# A minibinder against a MarR family regulator

An arginine stood out at one side of the binding site, offering a positive charge next to a proline and a methionine. Elsewhere the site ran along a helix bearing a phenylalanine and several small residues. The target was a DNA-binding MarR family transcriptional regulator from Actinomycetes, and the binder was a helical miniprotein of 72 residues. Binding was never measured; all structures and effects described here were computed predictions.

Target sequence: MTNAFLLAQLGAYATGRFAERIGELGLTPPLTGMLRAIAATPAMSQQELAGHLGMPPSRLVAFLDDLEGRGLIERRQNPADRRQSALYATAHGTDTLRAVGDVSRAHDEDITAPLSPAERERLAALLGRIAAHHGLTEGVHPGYRTVRH

Starting binder: SDEEAWLQKKASEINRELYDVYVKQGASDEEGELFLSFSVPTVSINMGLSDDETEMLRKGQEEFLEELMKAR

A model of the two together, with the target as the first chain:
């Protein structure tokens, strides 16, 4: 099997395992990714987030309502555009992302368990070079964003 | 609709990846089927697709692979 096939296979496996693990926190991968994006860029408008994620507005609204209902984000009046809300992670949202970080580390250790520390470091470097060549944003699933031309 | 157009874009992205694996790289019929078994659930999970949307995606991609197999 080729490296491309192995990446697809391992990617699918890792995605499913992550979804199971994050589900123990009551989250889904899309909710988690969205919360992380909001926390990384405070004051982002809903329109800016939709563009960043490449997601239709109706689908984004449903996820934002879910996050807000959980107390993980809040909307404030956007000082640059009174017709759009600015999005912020709450203190609970930040604490939740800390727990997500712990889940992510455990997930990575489980996936890479057969590898030595030196092998894990080399793998990260090789995968990082490949991702950079293709213009992939670190920590953002490529399905959520516009691919660079 | 915007959601229909968006889902079609995701379907097209999977089709492009499958074409590359199956046609350009010469993957076997079994490897092509296995690729779809990974790619559709991955998109479904990461994009938060409904069961109906996932089933539509799966069926459309299986039909595309069948077309590629007939052309080989």
């Amino acid at each position: 099997m080729t490296n491309a096939f192995l990446l697809a296979q391992l990617g699918a496996y890792a995605t499913g395992r992550f979804a199971e693990r994050i589900g123990e926190l009551g989250l889904t991968p899309p909710l988690t990714g969205m919360l992380r994006a909001i926390a990384a860029t405070p004051a982002m408008s809903q329109q800016e987030l939709a563009g960043h994620l490449g997601m239709p507005p109706s689908r984004l609204v449903a996820f934002l309502d879910d996050l807000e209902g959980r107390g993980l984000i809040e909307r404030r009046q956007n000082p640059a555009d009174r017709r759009q809300s600015a999005l912020y992670a709450t203190a609970h949202g930040t604490d939740t992302l800390r727990a997500v970080g712990d889940v992510s580390r455990a997930h990575d250790e489980d996936i890479t368990a057969p590898l030595s520390p030196a092998e894990r470091e080399r793998l990260a470097a090789l995968l990082g070079r490949i991702a950079a060549h293709h213009g992939l944003t670190e920590g953002v699933h490529p399905g959520y964003r516009t691919v660079r031309h | 609709s915007d959601e229909e157009a968006w889902l079609q874009k995701k379907a097209s992205e999977i089709n492009r990846e499958l074409y590359d694996v199956y046609v350009k790289q010469g993957a076997s019929d079994e490897e092509g089927e296995l690729f779809l078994s990974f790619s559709v659930p991955t998109v479904s999970i990461n994009m938060g697709l409904s069961d109906d949307e996932t089933e539509m995606l799966r069926k459309g991609q299986e039909e595309f692979l069948e077309e590629l197999m007939k052309a080989r």

In the starting model, binder helix 2 laid Leu34, Phe35, Phe38, Thr42 and Ile45 along the target helix spanning Phe5 to Thr15. On binder helix 1, Trp6 rested against target Pro56 and Arg59, and from helix 3, Glu53 formed a salt bridge with that same arginine. Each mutant was built on and compared with the reference, the best design up to that point.

## Helix 2 and the surface facing it

Replacing binder serine 39 with glutamate was predicted to be neutral. Neither side chain made a lasting contact from this helix 2 position, so the added charge apparently had nothing on the target to attract or repel. The starting design remained the reference.

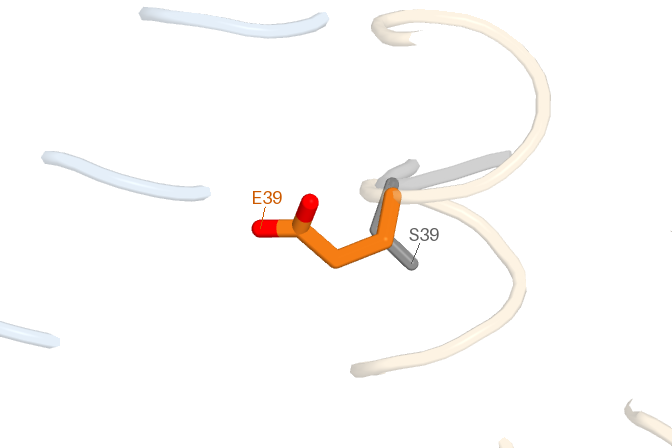
Serine 39 to glutamate, with the old side chain in gray and the new in orange; target residues, blue in close-ups, are too distant to appear here. In every panel, a dashed line is a polar contact in that particular model; the text counts only contacts that most of the models share.

The combination of glutamate 3 to aspartate, isoleucine 45 to valine and methionine 47 to valine was also computed to be neutral and was set aside. Binder position 3 traded a hydrogen bond to target Ser58 for a salt bridge with Arg59. Val45 still met target Thr15 and Pro29, while the shorter Val47 kept target Gly143 but no longer reached Tyr144. Gains and losses may have cancelled.

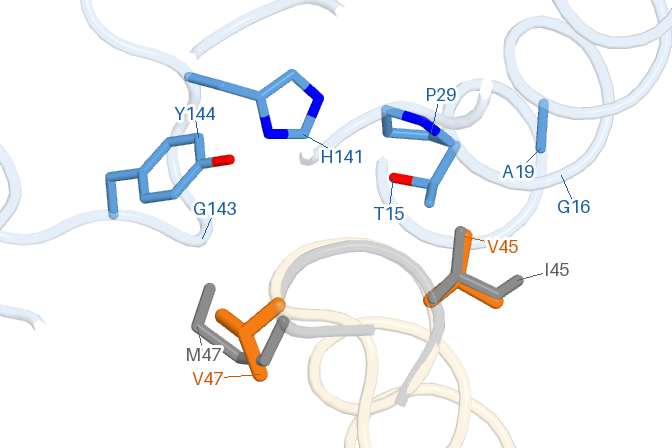
Isoleucine 45 to valine and methionine 47 to valine, with target Thr15, Pro29, Gly143 and Tyr144.

Leucine 34 to glutamine, together with methionine 47 to phenylalanine, was predicted to improve binding. Gln34 lay against target Phe5 as the leucine had. Phe47 retained target Gly143 and Tyr144 and added Met55 and His141, and binder Trp6 also gained contact with Met55. A broad aromatic ring plausibly filled the space between these target segments better, although the replacements were not tested separately. Both entered the reference.

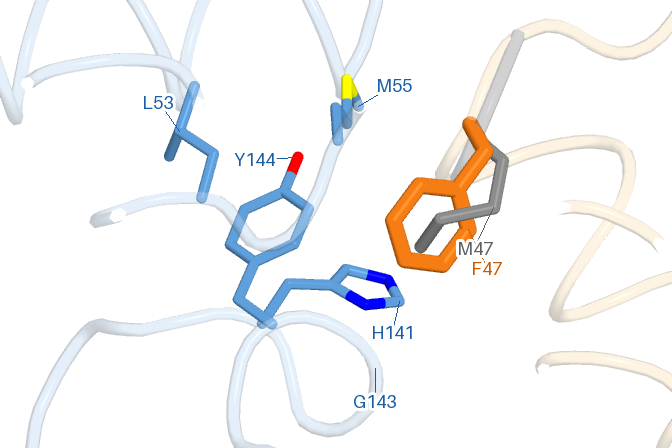
Methionine 47 to phenylalanine, among target Leu53, Met55, His141, Gly143 and Tyr144.

Proline 41 to tyrosine was neither favored nor disfavored by the calculation. The proline, in helix 2, had no consistent partner, whereas the tyrosine covered target Ala12 and Gly16. Such small residues leave room for a ring to lie against a helix, but the added contact brought no clear benefit, and the reference was unchanged.

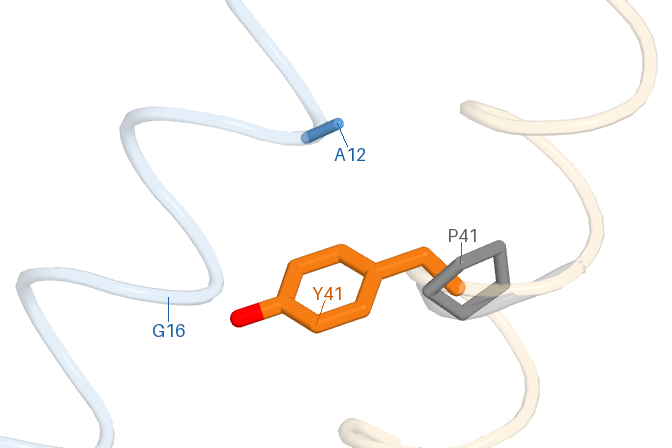
Proline 41 to tyrosine, beside target Ala12 and Gly16.

## Polar contacts from helices 1 and 3

A mutant combining aspartate 2 to glutamate, proline 41 to tyrosine and glutamine 61 to alanine was predicted to be beneficial. Asp2 had only grazed target Pro56; Glu2, one methylene longer, settled against it and hydrogen-bonded to the side chain and backbone of target Ser58. Tyr41 again covered target Ala12 and Gly16, and position 61 in helix 3 stayed out of the interface. Binder Glu3 gave up Ser58 to lean on target Arg59, which also gained a hydrogen bond with the backbone of binder Phe47. Since Tyr41 alone had been neutral, the reach of Glu2 was a likely contributor, though not an isolated one. All three were carried forward.

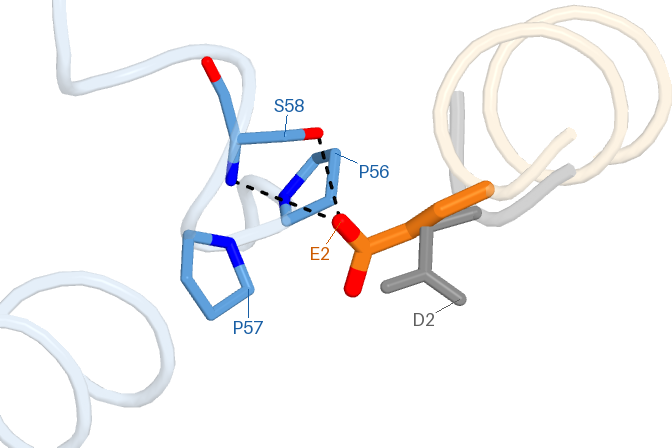
Aspartate 2 to glutamate, with target Pro56, Pro57 and Ser58.

Lysine 10 to glutamate with leucine 49 to valine was predicted to be strongly deleterious. Lys10, on helix 1, had no persistent contact in this reference, while in the mutant both Glu10 and binder Glu17 formed salt bridges with target Arg145. Loop residue 49 only brushed target Arg59 in either form, but the bond between that arginine and the Phe47 backbone disappeared. Exposed salt bridges often contribute little, and these may have failed to offset a disturbance around Arg59. Neither replacement was kept.

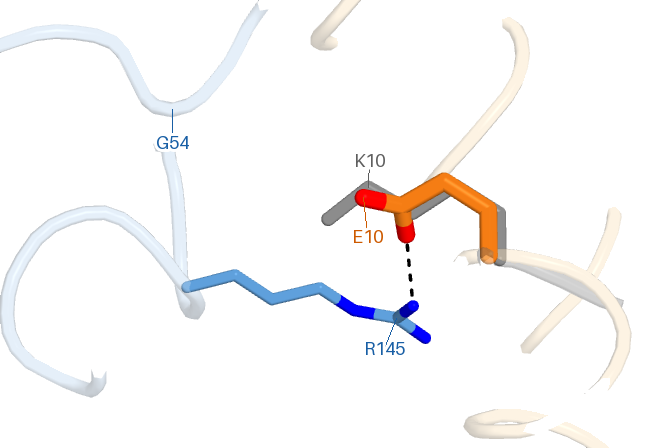
Lysine 10 to glutamate, with target Gly54 and Arg145.

Glutamate 53 to phenylalanine was predicted to impair binding severely and was discarded. Glu53 had paired with target Arg59, which an uncharged ring cannot do through a salt bridge. The mutant could not be placed reliably on the target, so its contacts were unknown, but this single replacement suggested that the charge pair was an important anchor.

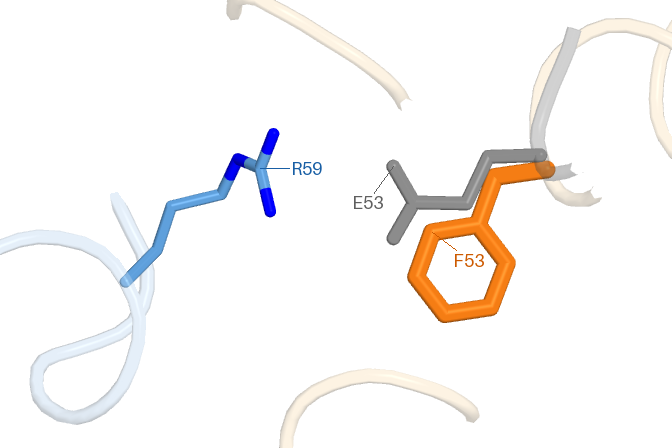
Glutamate 53 to phenylalanine, with target Arg59.

## The end of helix 2

The calculation was indifferent to the combination of glutamate 2 to aspartate, serine 12 to alanine and isoleucine 45 to methionine. Asp2 lost the hydrogen bonds to target Ser58 and scarcely reached Pro56, and position 12 on helix 1 remained without a partner. Met45 held target Thr15 but not Pro29, and the Phe47 backbone released target Arg59. The contacts did not explain why these losses were tolerated, and the result cautioned against crediting Glu2 alone for the earlier gain. The reference stood.

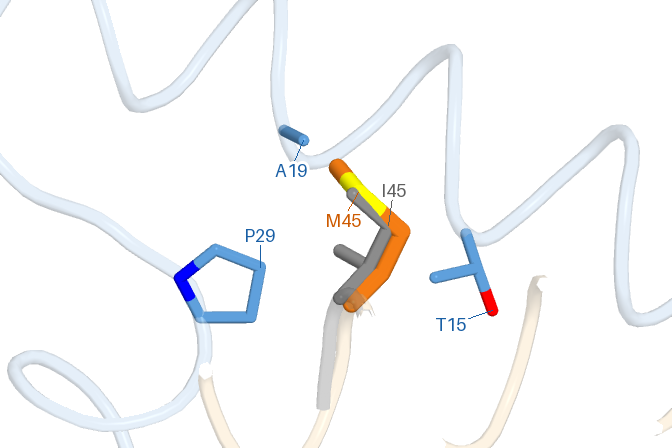
Isoleucine 45 to methionine, with target Thr15, Ala19 and Pro29.

Asparagine 46 to valine was predicted to be neutral. The hydrogen bond from its backbone to target Tyr144 survived, and the valine added nonpolar contact with target His141, Gly143 and Tyr144. As at position 41, more contact did not by itself make a better design, and the asparagine was retained.

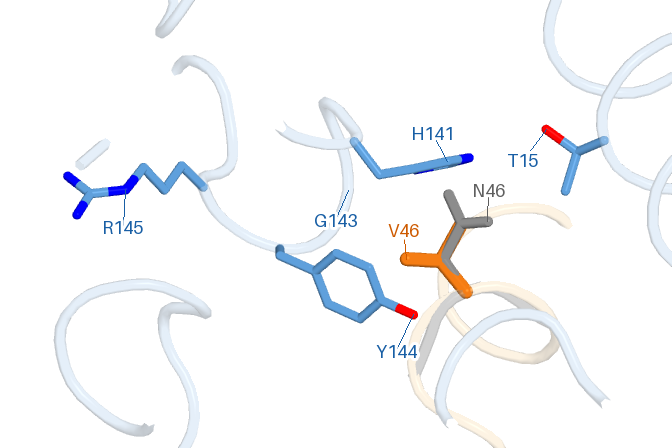
Asparagine 46 to valine, near target His141, Gly143 and Tyr144.

Lysine 10 to glutamine, glutamine 34 to tryptophan and asparagine 46 to tyrosine were together computed to be unfavorable. Position 10 still had no regular partner, and Trp34 met target Phe5 just as glutamine had. Tyr46 lay against target His141 and Tyr144, but its backbone bond to Tyr144 was gone, as was that from Phe47 to target Arg59. The larger rings might have shifted helix 2, though no single replacement could be blamed. The mutant was dropped.

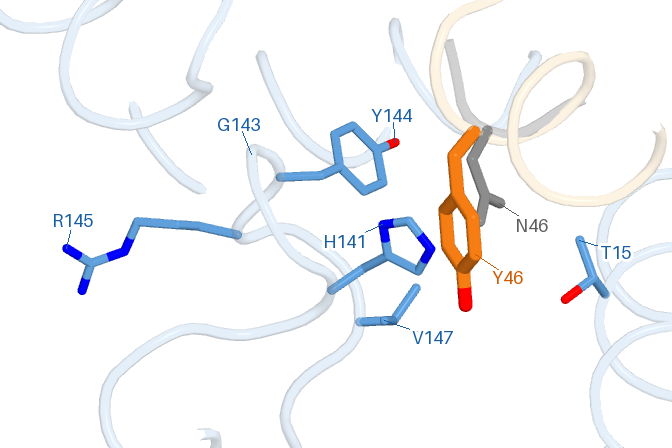
Asparagine 46 to tyrosine, with target Thr15, His141, Gly143 and Tyr144.

## Around target Phe5 and Arg59

Valine 21 to leucine was favored by the calculation. From helix 1, the valine had made no sustained contact, whereas the longer leucine reached target Phe5. It probably helped bury a ring already bordered by binder Gln34 and Phe38, and leucine also generally suits a helix better than valine. This mutant became the reference.

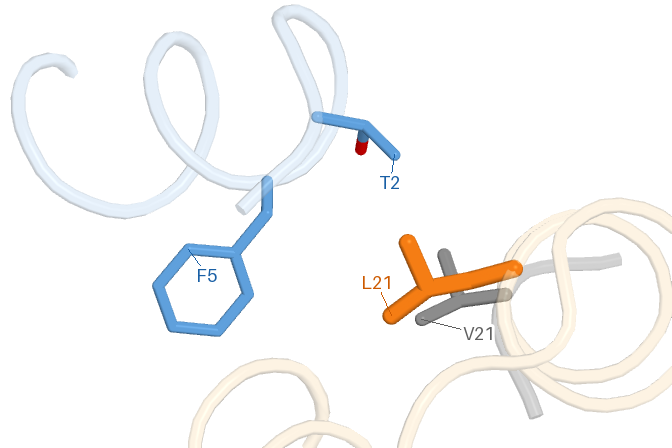
Valine 21 to leucine, beside target Thr2 and Phe5.

Leucine 49 to glutamate was computed to be highly unfavorable and was not kept. The leucine, in the loop after helix 2, had made only glancing contact with target Arg59. An acid might seem a natural neighbor for arginine, yet no dependable bound arrangement emerged. The leucine may have supported the loop's shape, or the new charge may have repelled binder Glu53; the contacts could not decide.

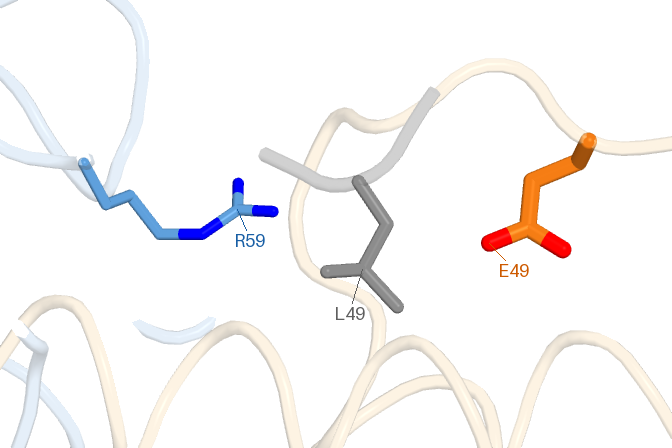
Leucine 49 to glutamate, with the mutant overlaid on the earlier design's pose beside target Arg59.

Phenylalanine 38 to asparagine with phenylalanine 47 to methionine was predicted to impair binding. Phe38 had spread across target Phe5, Ala8, Gln9 and Ala12, and the small, polar asparagine kept only Ala12. Met47 preserved the backbone bond to target Arg59 but touched His141 in place of Met55 and Tyr144. Reduced nonpolar coverage at either position could have accounted for the decline, and both phenylalanines stayed.

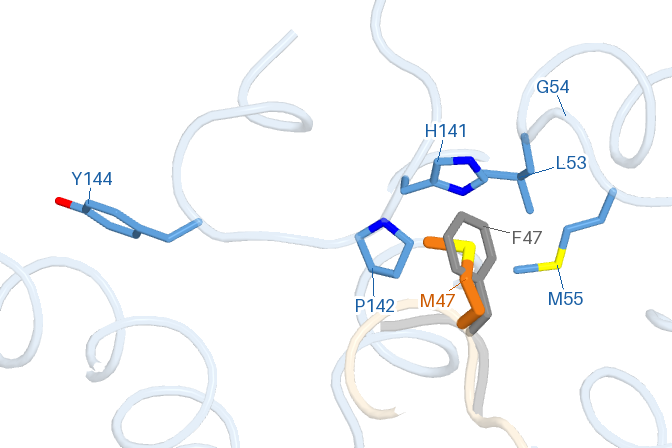
Phenylalanine 47 to methionine, among target Met55, His141 and Tyr144.

## Helices 1 and 2 and the target's C-terminal segment

Glutamate 3 to aspartate, leucine 21 to phenylalanine and asparagine 46 to tyrosine were jointly predicted to be neutral. In this reference's model, Glu3 hydrogen-bonded to target Ser58 and the Arg59 backbone; Asp3 formed a salt bridge with Arg59 instead. Phe21 maintained contact with target Phe5. Position 46 exchanged a hydrogen bond to the backbone of target His149 for contact with Tyr144, and the Phe47 backbone again lost Arg59. Tyr46 thus appeared tolerable in this company, but none of these replacements was adopted.

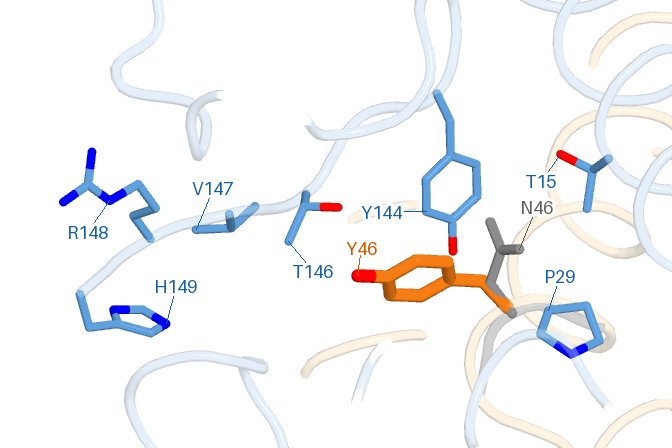
Asparagine 46 to tyrosine, with target Thr15, Pro29, Tyr144 and His149.

A mutant carrying threonine 42 to histidine, phenylalanine 47 to leucine and leucine 49 to serine was strongly disfavored by the calculation. Thr42 had skimmed target Gly11, Ala12 and Thr15, Phe47 had rested on target Met55 and Tyr144, and Leu49 had sat at the fringe of Arg59. The modelled complex was too uncertain to assign new contacts. Crowding by histidine, loss of the aromatic ring and a loosened loop were all possible causes. The reference was retained.

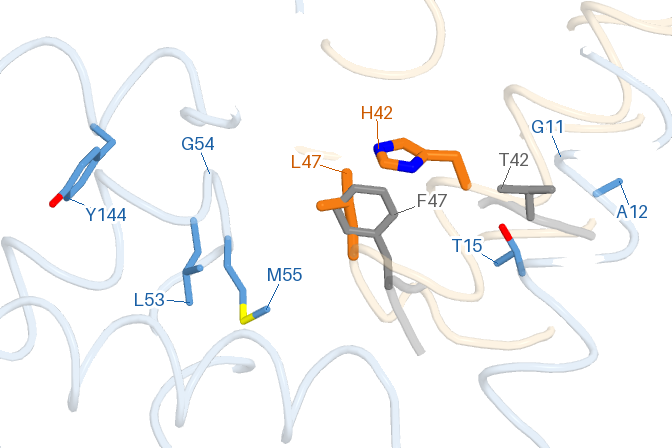
Phenylalanine 47 to leucine and threonine 42 to histidine, with target Gly11, Ala12, Thr15, Met55 and Tyr144.

Glutamate 17 to aspartate was predicted to be beneficial and was kept. The replacement shortened a helix 1 side chain while preserving its charge. Neither residue engaged the target consistently, so the contacts left this gain unexplained.

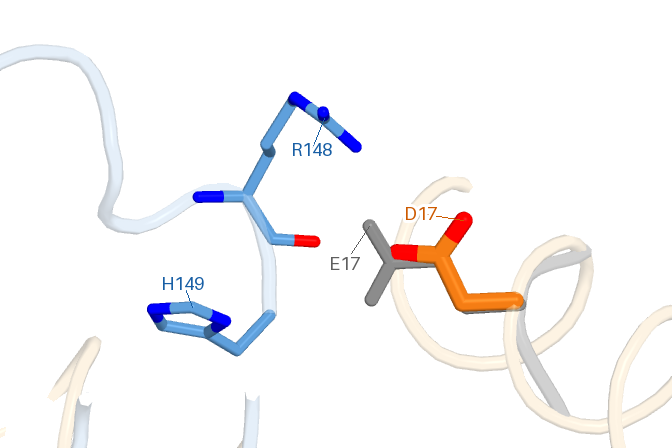
Glutamate 17 to aspartate, with target Arg148 and His149.

## The whole interface

The Asp17 mutant was the best design overall, computed to be far more favorable than the start, with a confidently predicted interface. It also carried Glu2, Leu21, Gln34, Tyr41, Phe47 and Ala61.

Final binder: SEEEAWLQKKASEINRDLYDLYVKQGASDEEGEQFLSFSVYTVSINFGLSDDETEMLRKGAEEFLEELMKAR

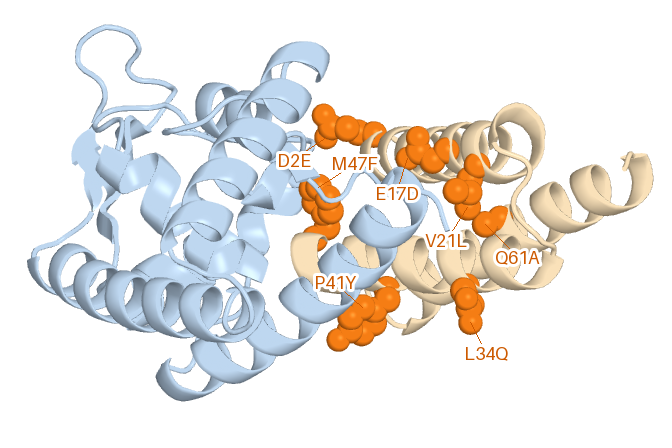
The final complex, with the target in pale blue, the binder in pale orange and side chains that differ from the start as orange spheres.

The predictions favored a largely nonpolar cover over the target's first helix. Binder Phe35 and Phe38 formed its center, and position 21 did best with a hydrophobic side chain long enough to reach target Phe5. Binder Glu31 and Gln34 bordered that ring, and Gln25 hydrogen-bonded to target Thr2. Farther along, Tyr41 covered target Ala12 and Gly16, and Ile45 met Thr15 and Pro29, although positions 41, 45 and 46 tolerated alternatives.

Around target Arg59, the predictions favored an acid at binder position 53 and aromatic rings against target Met55, supplied by Phe47 and the never-varied Trp6. Glutamates at binder positions 2 and 3 added hydrogen bonds to target Ser58 and Arg59, with aspartate tolerated at either. The calculation disfavored removing the Glu53 charge pair, replacing Phe38 and Phe47 together with nonaromatic residues, and the mutant with large rings at both 34 and 46. Every mutant lacking Leu49 was strongly disfavored, although only the glutamate was tested alone, so the predictions supported keeping that loop leucine despite its slight contact with the target.